# Side-chain replacements in a nanobody against a DUF6881 protein

The target was a DUF6881 domain-containing protein from Actinomycetes.

Target sequence: MTTRYYQRVRWLHDDPDDPVLLWAEVVDGWEVRKVDEFVDGHLVWADGEKESESTVLGTAPVPAPEEIAQKPQFLIKLVDRETFERVWQRALASGK

Starting nanobody, numbered sequentially along its chain: EVQLLESGGGEVQPGGSLRLSCAASGFLFLIVGMSWYRQAPGKQREWVSTIFSRDKTDYAESVKGRFTISRDNAKNTLYLQMSSLRAEDTAVYYCAALKPGRGRGSARNPDALSYWGQGTLVTVKP

Folding the sequences together gives this model.
């Protein structure tokens, strides 16, 4: 049985060089697509075959949403596929 | 917090082989790449190899064809298989990890790495 879900994680920090929103499609515990969103609004993306400028997919299994939710620096929300796809298409368009 | 622990260093004859391990523990959510670096006495820390998702790998020219980076996701362990070792490969070898928002090229700049192990010594006898 394959599990697939989509998440948005807000990462609370004060470093403008780190993303503030981490968007992911997770399949069987692994990122298969991601979008990192920065405080100035620019987006970078990766899908394991290709990536925009400054990001790549994670190299470790994604923790369960409940584990991420226990960390005070992260605010997690599961999102539906349509929400993730809109962000994904925005990221692809911005990287032209 | 990420913790990295290298092991597997030792003495070897020229032409010999050795496998290094790096055990990663802690909250690994943000790690997007894992690297081997090395530092010979009196020299600056030098990038050796990096592995990213989907087993995408990059190598320094000096080690291509001789070293192979790999990982075991079930054990959260990074490996460096070294073969055809030369005296010039003598160094302390370090494991390091890259946070998100860093591209593949950033792994070659030691200032872009966020987490470091304490190193394991490899000595290739003259």
């Amino acid at each position: 049985m394959t599990t697939r879900y989509y998440q948005r994680v807000r990462w609370l920090h004060d470093d403008p060089d780190d993303p503030v929103l981490l968007w992911a499609e997770v399949v069987d515990g692994w990122e298969v697509r991601k979008v990192d969103e920065f405080v100035d609004g620019h987006l970078v993306w990766a899908d394991g075959e290709k990536e925009s400028e400054s990001t790549v997919l994670g190299t470790a299994p994604v923790p369960a949403p409940e584990e991420i939710a226990q960390k005070p620096q992260f605010l997690i929300k599961l999102v539906d596929r349509e929400t993730f796809e809109r962000v994904w298409q925005r990221a692809l368009a911005s990287g032209k | 917090e990420v913790q990295l622990l290298e092991s597997g260093g030792g003495e070897v004859q020229p032409g010999g082989s050795l496998r290094l391990s790096c055990a990663a523990s802690g909250f690994l959510f943000l790690i997007v790449g894992m690297s081997w670096y090395r530092q010979a006495p009196g020299k600056q820390r030098e990038w050796v190899s990096t592995i990213f998702s989907r087993d995408k790998t990059d190598y320094a020219e000096s080690v291509k064809g001789r070293f192979t980076i790999s990982r075991d996701n079930a054990k959260n362990t990074l490996y460096l298989q070294m073969s055809s070792l030369r005296a010039e490969d003598t160094a302390v070898y370090y494991c390091a990890a890259l946070k998100p928002g860093r591209g593949r090229g950033s792994a070659r700049n030691p200032d872009a790495l966020s987490y470091w192990g304490q190193g394991t010594l490899v000595t290739v006898k003259p």

All structures and binding outcomes here were computed predictions, and none was measured experimentally.

## Round 1: Phe52 to Trp and Ser53 to Tyr

Changing the binder's Phe52 to Trp and Ser53 to Tyr, both in the CDR2 loop, left predicted binding essentially unchanged. Trp52 rested against target Val56, which Phe52 had only grazed. Tyr53 kept the serine's contact with target Leu57 and also reached target Gly48. The larger side chains added contact without evident benefit, so the starting design remained the current lead.

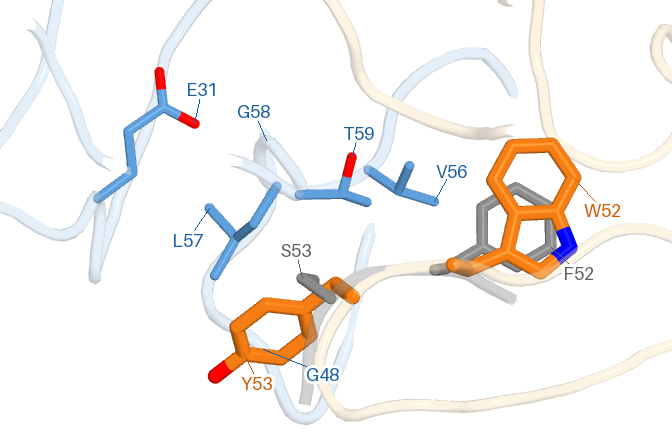
Phe52 to Trp and Ser53 to Tyr near target Gly48, Val56 and Leu57, with old side chains gray, new ones orange and target residues blue. Each close-up shows one of several predicted models, with close polar atoms joined by dashes; a bond that most other predictions lack is treated as absent in the text.

## Round 2: Ser53 to Ala and Pro100 to Thr

With Ser53 to Ala in CDR2 and Pro100 to Thr in CDR3, predicted binding was greatly improved. Ala53 still lay against target Leu57. Pro100 had made only glancing contacts, whereas Thr100 hydrogen-bonded to target Lys34, Asp36 and Thr55, and the backbone of binder Gly101 now bonded to that same Asp36 and Thr55.

Threonine offers a hydroxyl and a backbone NH, both absent from proline, which probably suited this polar patch, although Ala53 may also have contributed. Both replacements were carried into the current lead.

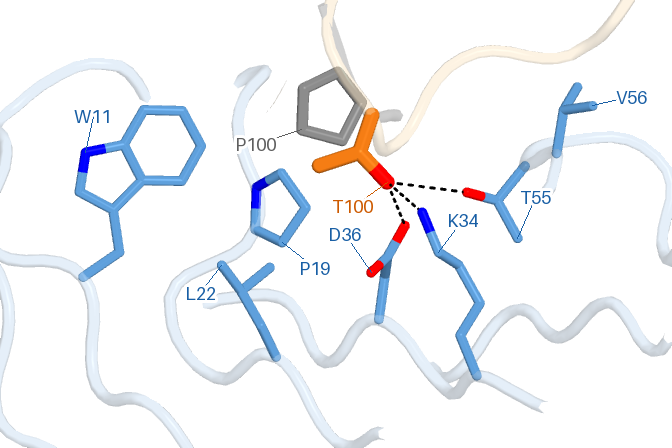
Pro100 to Thr beside target Lys34, Asp36 and Thr55.

## Round 3: Thr100 to Pro and Ser106 to Ala

Two CDR3 replacements, Thr100 to Pro and Ser106 to Ala, reduced predicted binding. Proline leaned on target Trp11 but gave up the hydrogen bonds to target Lys34, Asp36 and Thr55. Binder position 106 had no lasting contact as either residue, so the loss of threonine was the likelier cause. Neither replacement was kept.

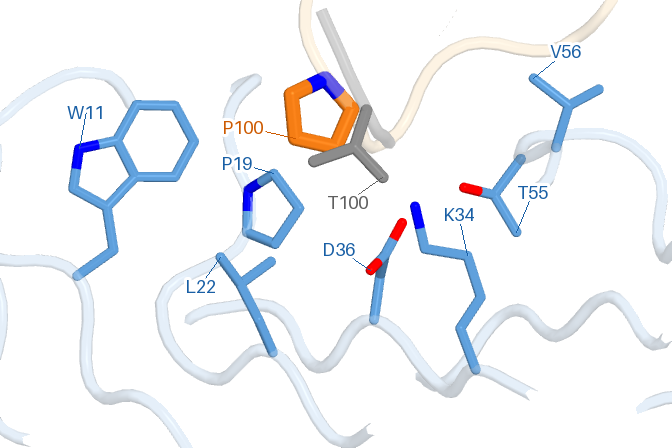
Thr100 to Pro among target Trp11, Lys34, Asp36 and Thr55.

## Round 4: Val32 to Trp and Gly101 to Leu

Val32 to Trp in CDR1, together with Gly101 to Leu in CDR3, sharply reduced predicted binding. Valine had fitted against target Val56, Leu57 and Gly58, but tryptophan met target Lys34 instead, and binder Thr100 lost its hydrogen bond to that lysine. Leu101 lacked glycine's backbone bonds to target Asp36 and Thr55. One or both sites probably had too little room for the added bulk, and the current lead stood.

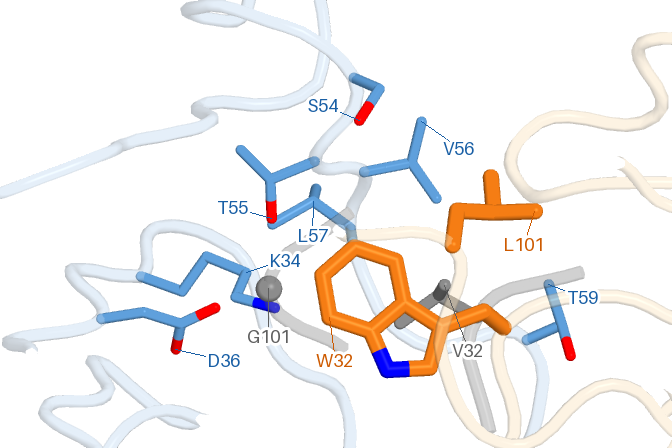
Val32 to Trp and Gly101 to Leu, with target Lys34, Asp36, Thr55 and Val56.

## Round 5: Phe52 to Trp and Arg102 to Thr

After Phe52 to Trp in CDR2 and Arg102 to Thr in CDR3, predicted binding was reduced. Either aromatic ring lay on target Val56. Thr102 preserved the backbone hydrogen bond with target Ser54 but, being neutral, could not replace arginine's salt bridge to target Asp18. Since Trp52 had appeared in round 1 without a net penalty, the missing charge seemed the better explanation. The pair was dropped.

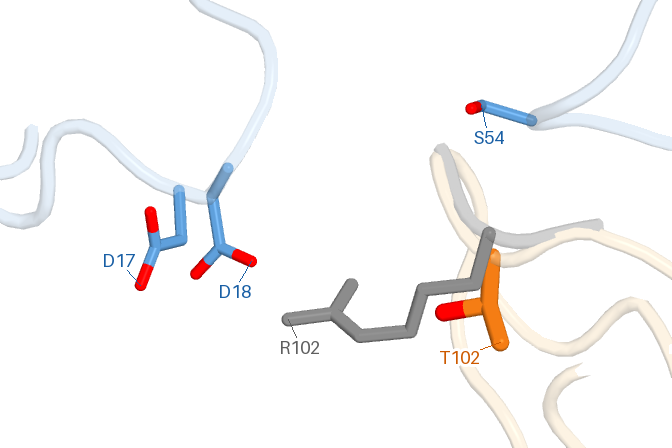
Arg102 to Thr near target Asp17, Asp18 and Ser54.

## Round 6: Lys99 to Asn and Thr100 to Ser

The neighbouring CDR3 replacements Lys99 to Asn and Thr100 to Ser reduced predicted binding. Lysine had lain along target Trp11 and formed a salt bridge with target Asp18, while the shorter, neutral asparagine only brushed the tryptophan. Ser100 still bonded to target Lys34 and Asp36 but no longer to Thr55. Either loss could have mattered, and neither change was retained.

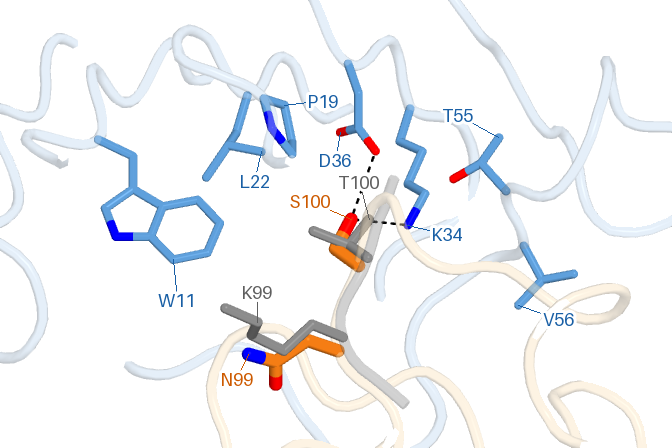
Lys99 to Asn and Thr100 to Ser, with target Trp11, Lys34, Asp36 and Thr55.

## Round 7: Phe29 to Tyr and Leu30 to Asp

In CDR1, Phe29 to Tyr and Leu30 to Asp together reduced predicted binding. Tyrosine occupied the same hydrophobic site as phenylalanine, formed by target Val9, Leu22, Pro63, Ile68 and Phe74. Asp30 lost leucine's contacts with target Trp11 and Phe74. A carboxylate is a poor partner for such nonpolar surfaces, though burying the tyrosine hydroxyl may also have been costly. The current lead stayed in place.

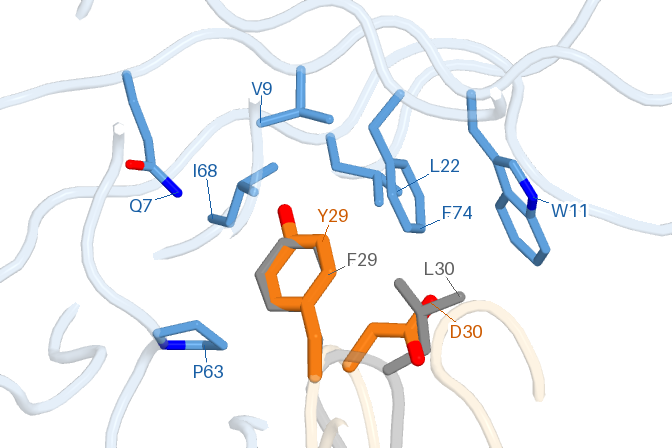
Phe29 to Tyr and Leu30 to Asp beside target Val9, Trp11, Leu22 and Phe74.

## Round 8: Val32 to Ser and Lys56 to Tyr

When Val32 to Ser in CDR1 was paired with Lys56 to Tyr in CDR2, predicted binding was reduced. The small, polar serine touched target Val56 but lost valine's contacts with target Leu57 and Gly58. Tyr56 exchanged a hydrogen bond to the backbone of target Gly48 for contact with target Lys50. Thinner packing at binder position 32 was a plausible cause, though not an isolated one. Both were discarded.

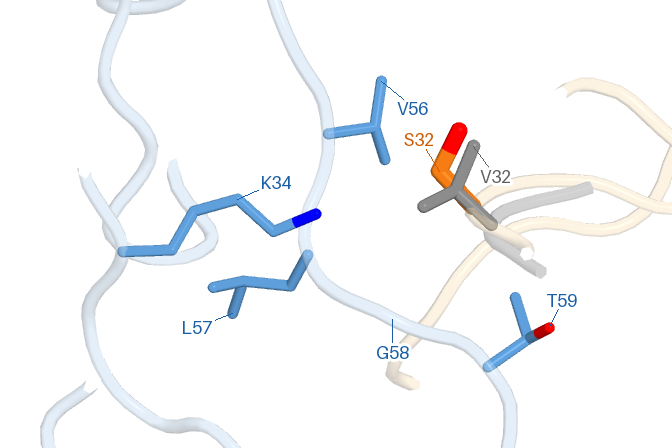
Val32 to Ser against target Val56, Leu57 and Gly58.

## Round 9: Lys56 to Asp and Ser106 to Ala

Lys56 to Asp in CDR2 and Ser106 to Ala in CDR3 improved predicted binding. The binder's lysine had bonded to the backbone of target Gly48; aspartate instead settled against target Lys50 in a salt bridge. Ala106 made no stable contact, so the new charge pairing was the more likely source of the gain.

CDR3 also adjusted. Binder Thr100 pressed against target Asp36 and released Thr55, while binder Arg102 traded its bond with target Ser54 for bonds to Asp17 and Thr55. Both replacements joined the current lead.

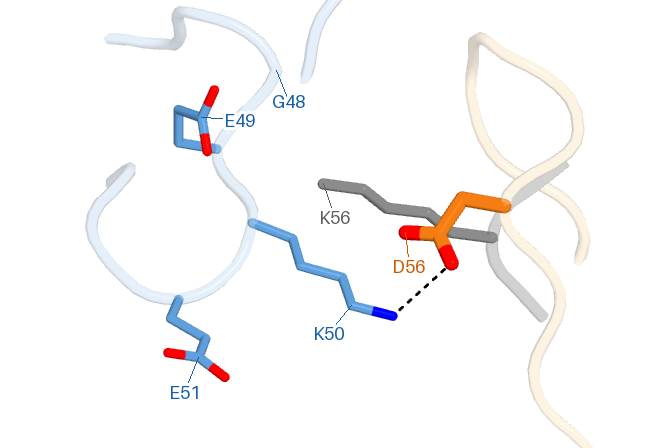
Lys56 to Asp near target Gly48, Lys50 and Glu51.

## Round 10: Phe29 to Tyr and Lys99 to Arg

Combining Phe29 to Tyr in CDR1 with Lys99 to Arg in CDR3 greatly reduced predicted binding. Tyr29 kept the same hydrophobic neighbours, and Arg99 kept the salt bridge to target Asp18 while contacting target Trp11. These local contacts did not explain so large a drop. A buried hydroxyl may have contributed, as may the loss elsewhere of the bridge between binder Asp56 and target Lys50. The variant was set aside.

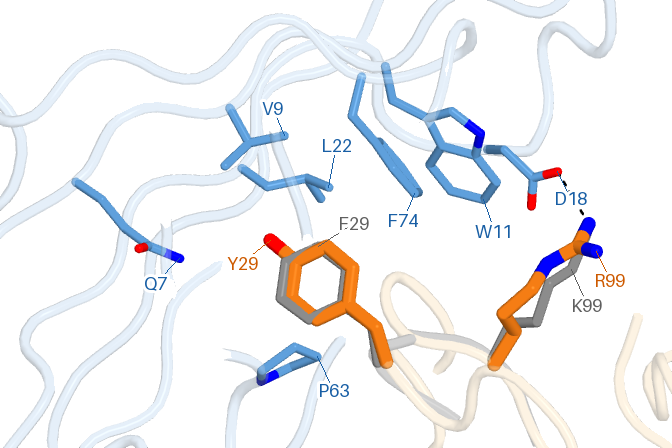
Phe29 to Tyr and Lys99 to Arg, with target Val9, Trp11, Asp18 and Phe74.

## Round 11: Val32 to Met and Thr100 to Asp

With Val32 to Met in CDR1 and Thr100 to Asp in CDR3, predicted binding was severely reduced. Valine had contacted target Val56 and Leu57, and threonine had bonded to target Lys34 and Asp36. The variant could not be placed reliably on the target, so its contacts offered no explanation. Crowding by methionine and repulsion between aspartates remained conjectures, and the current lead was retained.

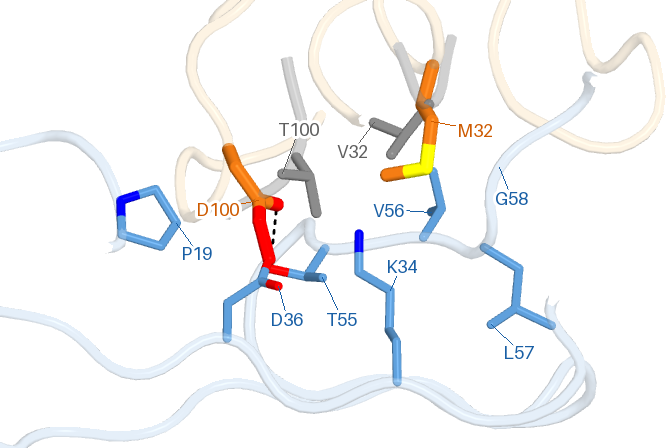
Val32 to Met and Thr100 to Asp, with target Lys34, Asp36, Val56 and Leu57.

## Round 12: Phe27 to Lys and Arg102 to Ser

Phe27 to Lys in CDR1 and Arg102 to Ser in CDR3 strongly reduced predicted binding. The phenyl ring had nestled among target Pro63, Glu67, Ile68, Lys71 and Phe74, whereas lysine reached only target Gln73 and Phe74. Binder Phe29 also came away from target Val9 and Leu22, and Ser102 lacked the salt bridge to target Asp18. Both loops appeared to lose anchorage, and neither replacement went forward.

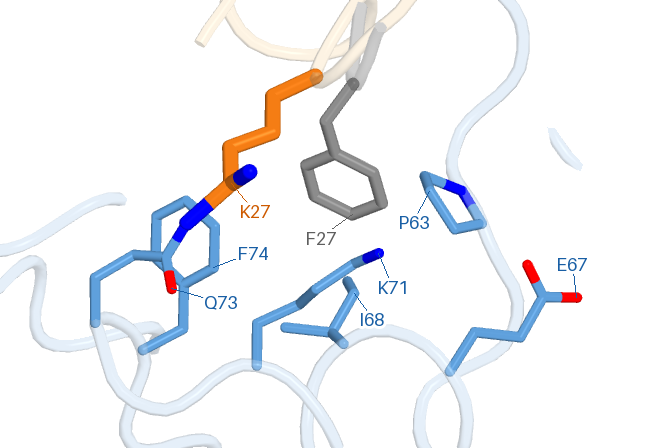
Phe27 to Lys among target Pro63, Ile68, Gln73 and Phe74.

## Round 13: Phe52 to Glu and Thr100 to Asp

After Phe52 to Glu in CDR2 and Thr100 to Asp in CDR3, predicted binding was greatly reduced. Glu52 merely skimmed target Val56, where the ring had rested. Asp100 formed a salt bridge with target Lys34 but also sat near the negative charge of target Asp36. A site presenting both charges probably suited a neutral hydroxyl better, although the lost aromatic contact may have shared the blame. The current lead held.

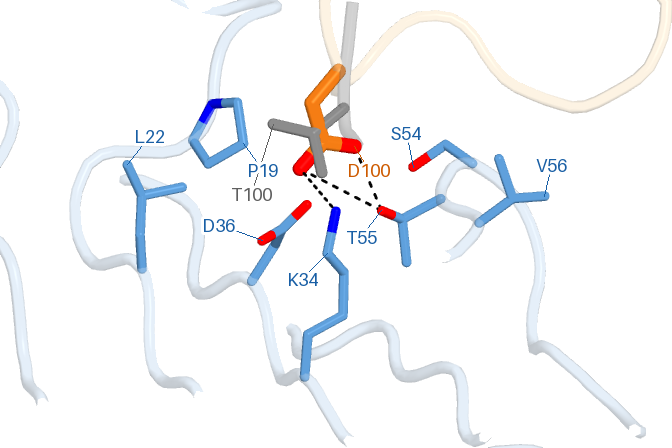
Thr100 to Asp beside target Lys34, Asp36 and Thr55.

## Round 14: Asp56 to Arg and Leu113 to Gln

Changing Asp56 to Arg in CDR2 and Leu113 to Gln in CDR3 reduced predicted binding. Arginine found a salt bridge with target Glu51 but abandoned target Lys50, while binder position 113 had no persistent contact before or after. Together with round 9, this suggested that an acid paired with target Lys50 served better here than a base. Neither change was adopted.

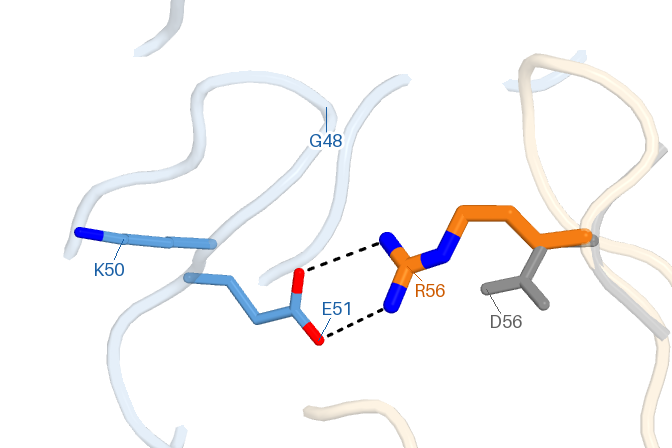
Asp56 to Arg near target Lys50 and Glu51.

## Round 15: Leu28 to Ile and Thr100 to Tyr

Leu28 to Ile in CDR1 with Thr100 to Tyr in CDR3 reduced predicted binding by a wide margin. Ile28 drew closer to target Ala60. Tyr100 reached target Leu22 and hydrogen-bonded to Glu31, but only touched target Lys34 and Asp36 without bonding to them. Binder Phe27 meanwhile lost target Pro63, Glu67 and Ile68, suggesting that the new contacts came at the price of a shifted fit. The pair was not kept.

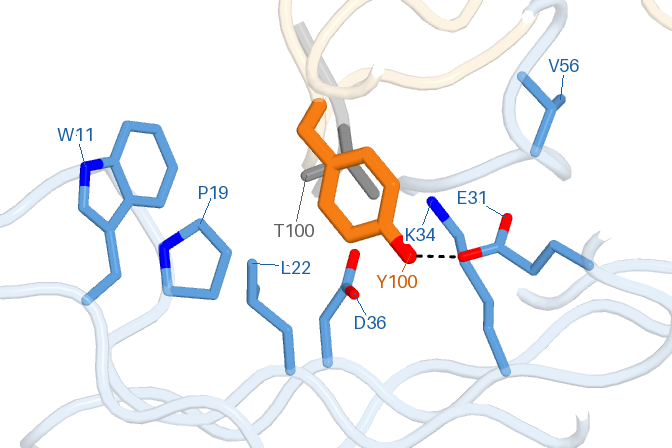
Thr100 to Tyr, with target Leu22, Glu31, Lys34 and Asp36.

## Round 16: Val32 to Leu and Gly101 to Ser

When Val32 to Leu in CDR1 accompanied Gly101 to Ser in CDR3, predicted binding was sharply reduced. Leucine kept target Val56 but lost Leu57. Ser101 still bonded to target Asp36 and Thr55 and added contact with Pro19, yet the salt bridges from binder Asp56 and Lys99 disappeared. Even modest extra bulk seemed able to disturb other parts of the interface. The current lead remained as it was.

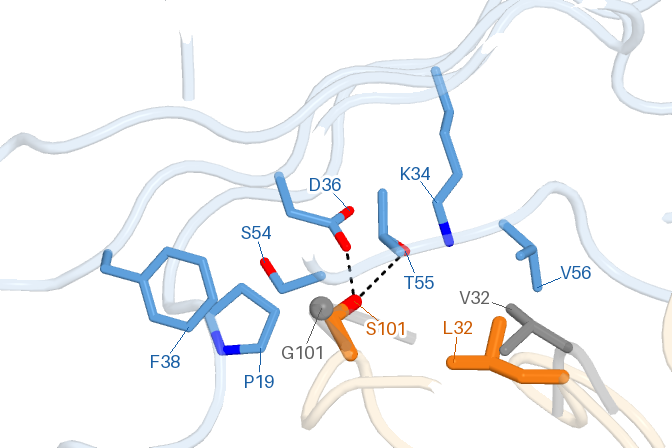
Val32 to Leu and Gly101 to Ser near target Pro19, Asp36, Thr55 and Val56.

## Round 17: Thr100 to Trp and Gly103 to Ser

Within CDR3, Thr100 to Trp and Gly103 to Ser greatly reduced predicted binding. Tryptophan spread onto target Leu22 and Glu31, keeping a hydrogen bond to Asp36 but not to Lys34. Ser103 engaged target Ser54, which glycine had only brushed. However, binder Gly101 lost its backbone bonds and binder Asp56 its salt bridge, perhaps because the large indole displaced the loop. Both replacements were dropped.

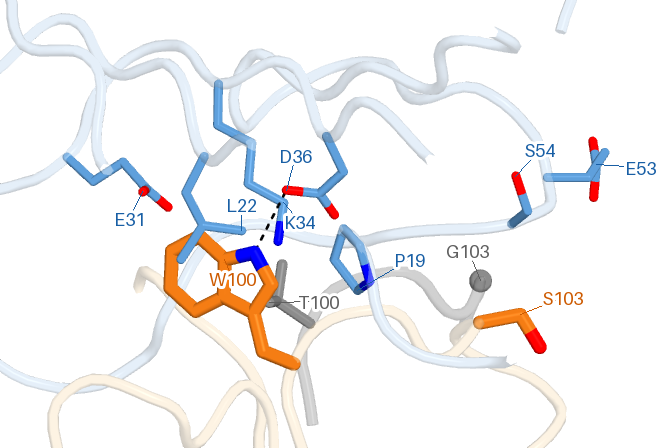
Thr100 to Trp and Gly103 to Ser, with target Leu22, Lys34, Asp36 and Ser54.

## Round 18: Gly33 to Trp and Thr100 to Arg

Gly33 to Trp in CDR1 and Thr100 to Arg in CDR3 left predicted binding much reduced. Binder position 33 hardly met target Thr59 in either form. Arg100 formed salt bridges with target Glu31 and Asp36 but lay close to the positive Lys34, mirroring the conflict of round 13. Binder Ile31 also lost its backbone bonds to target Thr59, a disruption either bulky residue could have caused. The variant was discarded.

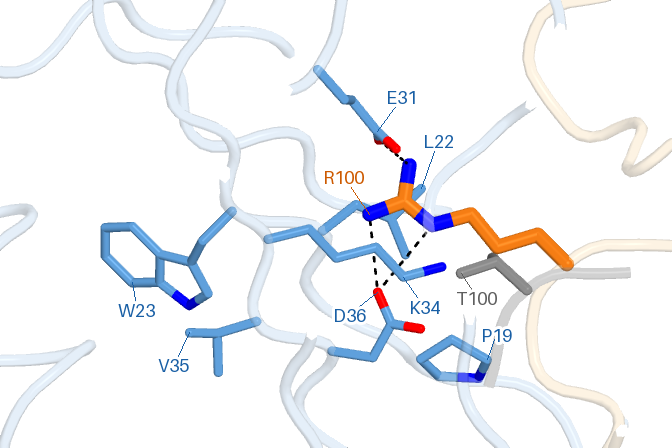
Thr100 to Arg among target Glu31, Lys34 and Asp36.

## Round 19: Phe27 to Lys and Thr100 to Gln

With Phe27 to Lys in CDR1 and Thr100 to Gln in CDR3, predicted binding was heavily reduced. Lys27 left the ring's site and only grazed target Gln73. As in round 12, binder Phe29 lost target Val9 and Leu22, suggesting that one phenylalanine helped seat the other. Gln100 bonded to target Lys34 but no longer to Asp36. Neither replacement was carried forward.

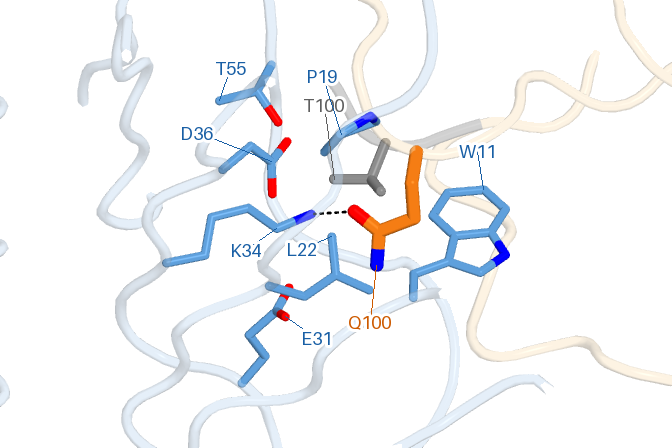
Thr100 to Gln beside target Lys34, Asp36 and Thr55.

## The final design

The best design overall came from round 9 and carried Ser53 to Ala, Lys56 to Asp, Pro100 to Thr and Ser106 to Ala. Its predicted binding was greatly improved over the start, and its interface was modelled with confidence.

Final sequence: EVQLLESGGGEVQPGGSLRLSCAASGFLFLIVGMSWYRQAPGKQREWVSTIFARDDTDYAESVKGRFTISRDNAKNTLYLQMSSLRAEDTAVYYCAALKTGRGRGAARNPDALSYWGQGTLVTVKP

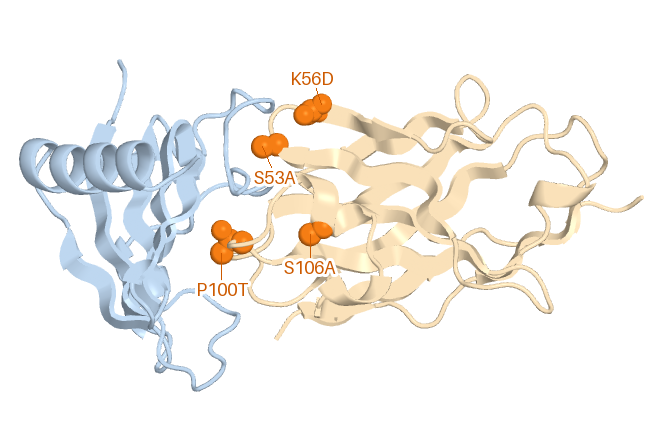
The whole final complex, with the target pale blue, the binder pale orange and side chains that differ from the start as orange spheres.

## What this target wanted from a binder

Because replacements came in pairs, preferences at single positions remained inferences. In CDR1, the predictions favored hydrophobic Phe27, Phe29 and Leu30 on the target surface around Trp11, Pro63, Ile68 and Phe74. The backbone of binder Ile31 bonded to target Thr59, and a compact valine at binder position 32 fitted target Val56 and Leu57.

In CDR2, they favored an aromatic residue at 52 against target Val56, accepted alanine at 53, and preferred aspartate at 56 opposite target Lys50. In CDR3, they favored Lys99 and Arg102 pairing with target Asp18, a small, neutral threonine at 100 bonding to target Lys34 and Asp36, and glycine at 101 offering its backbone to target Asp36 and Thr55.

The predictions argued against polar replacements in the binder's hydrophobic CDR1 positions, extra bulk at 32 or 101, and proline, charged or large side chains at 100. Above all, they favored keeping the existing fit of all three loops over gaining new contacts that disturbed it.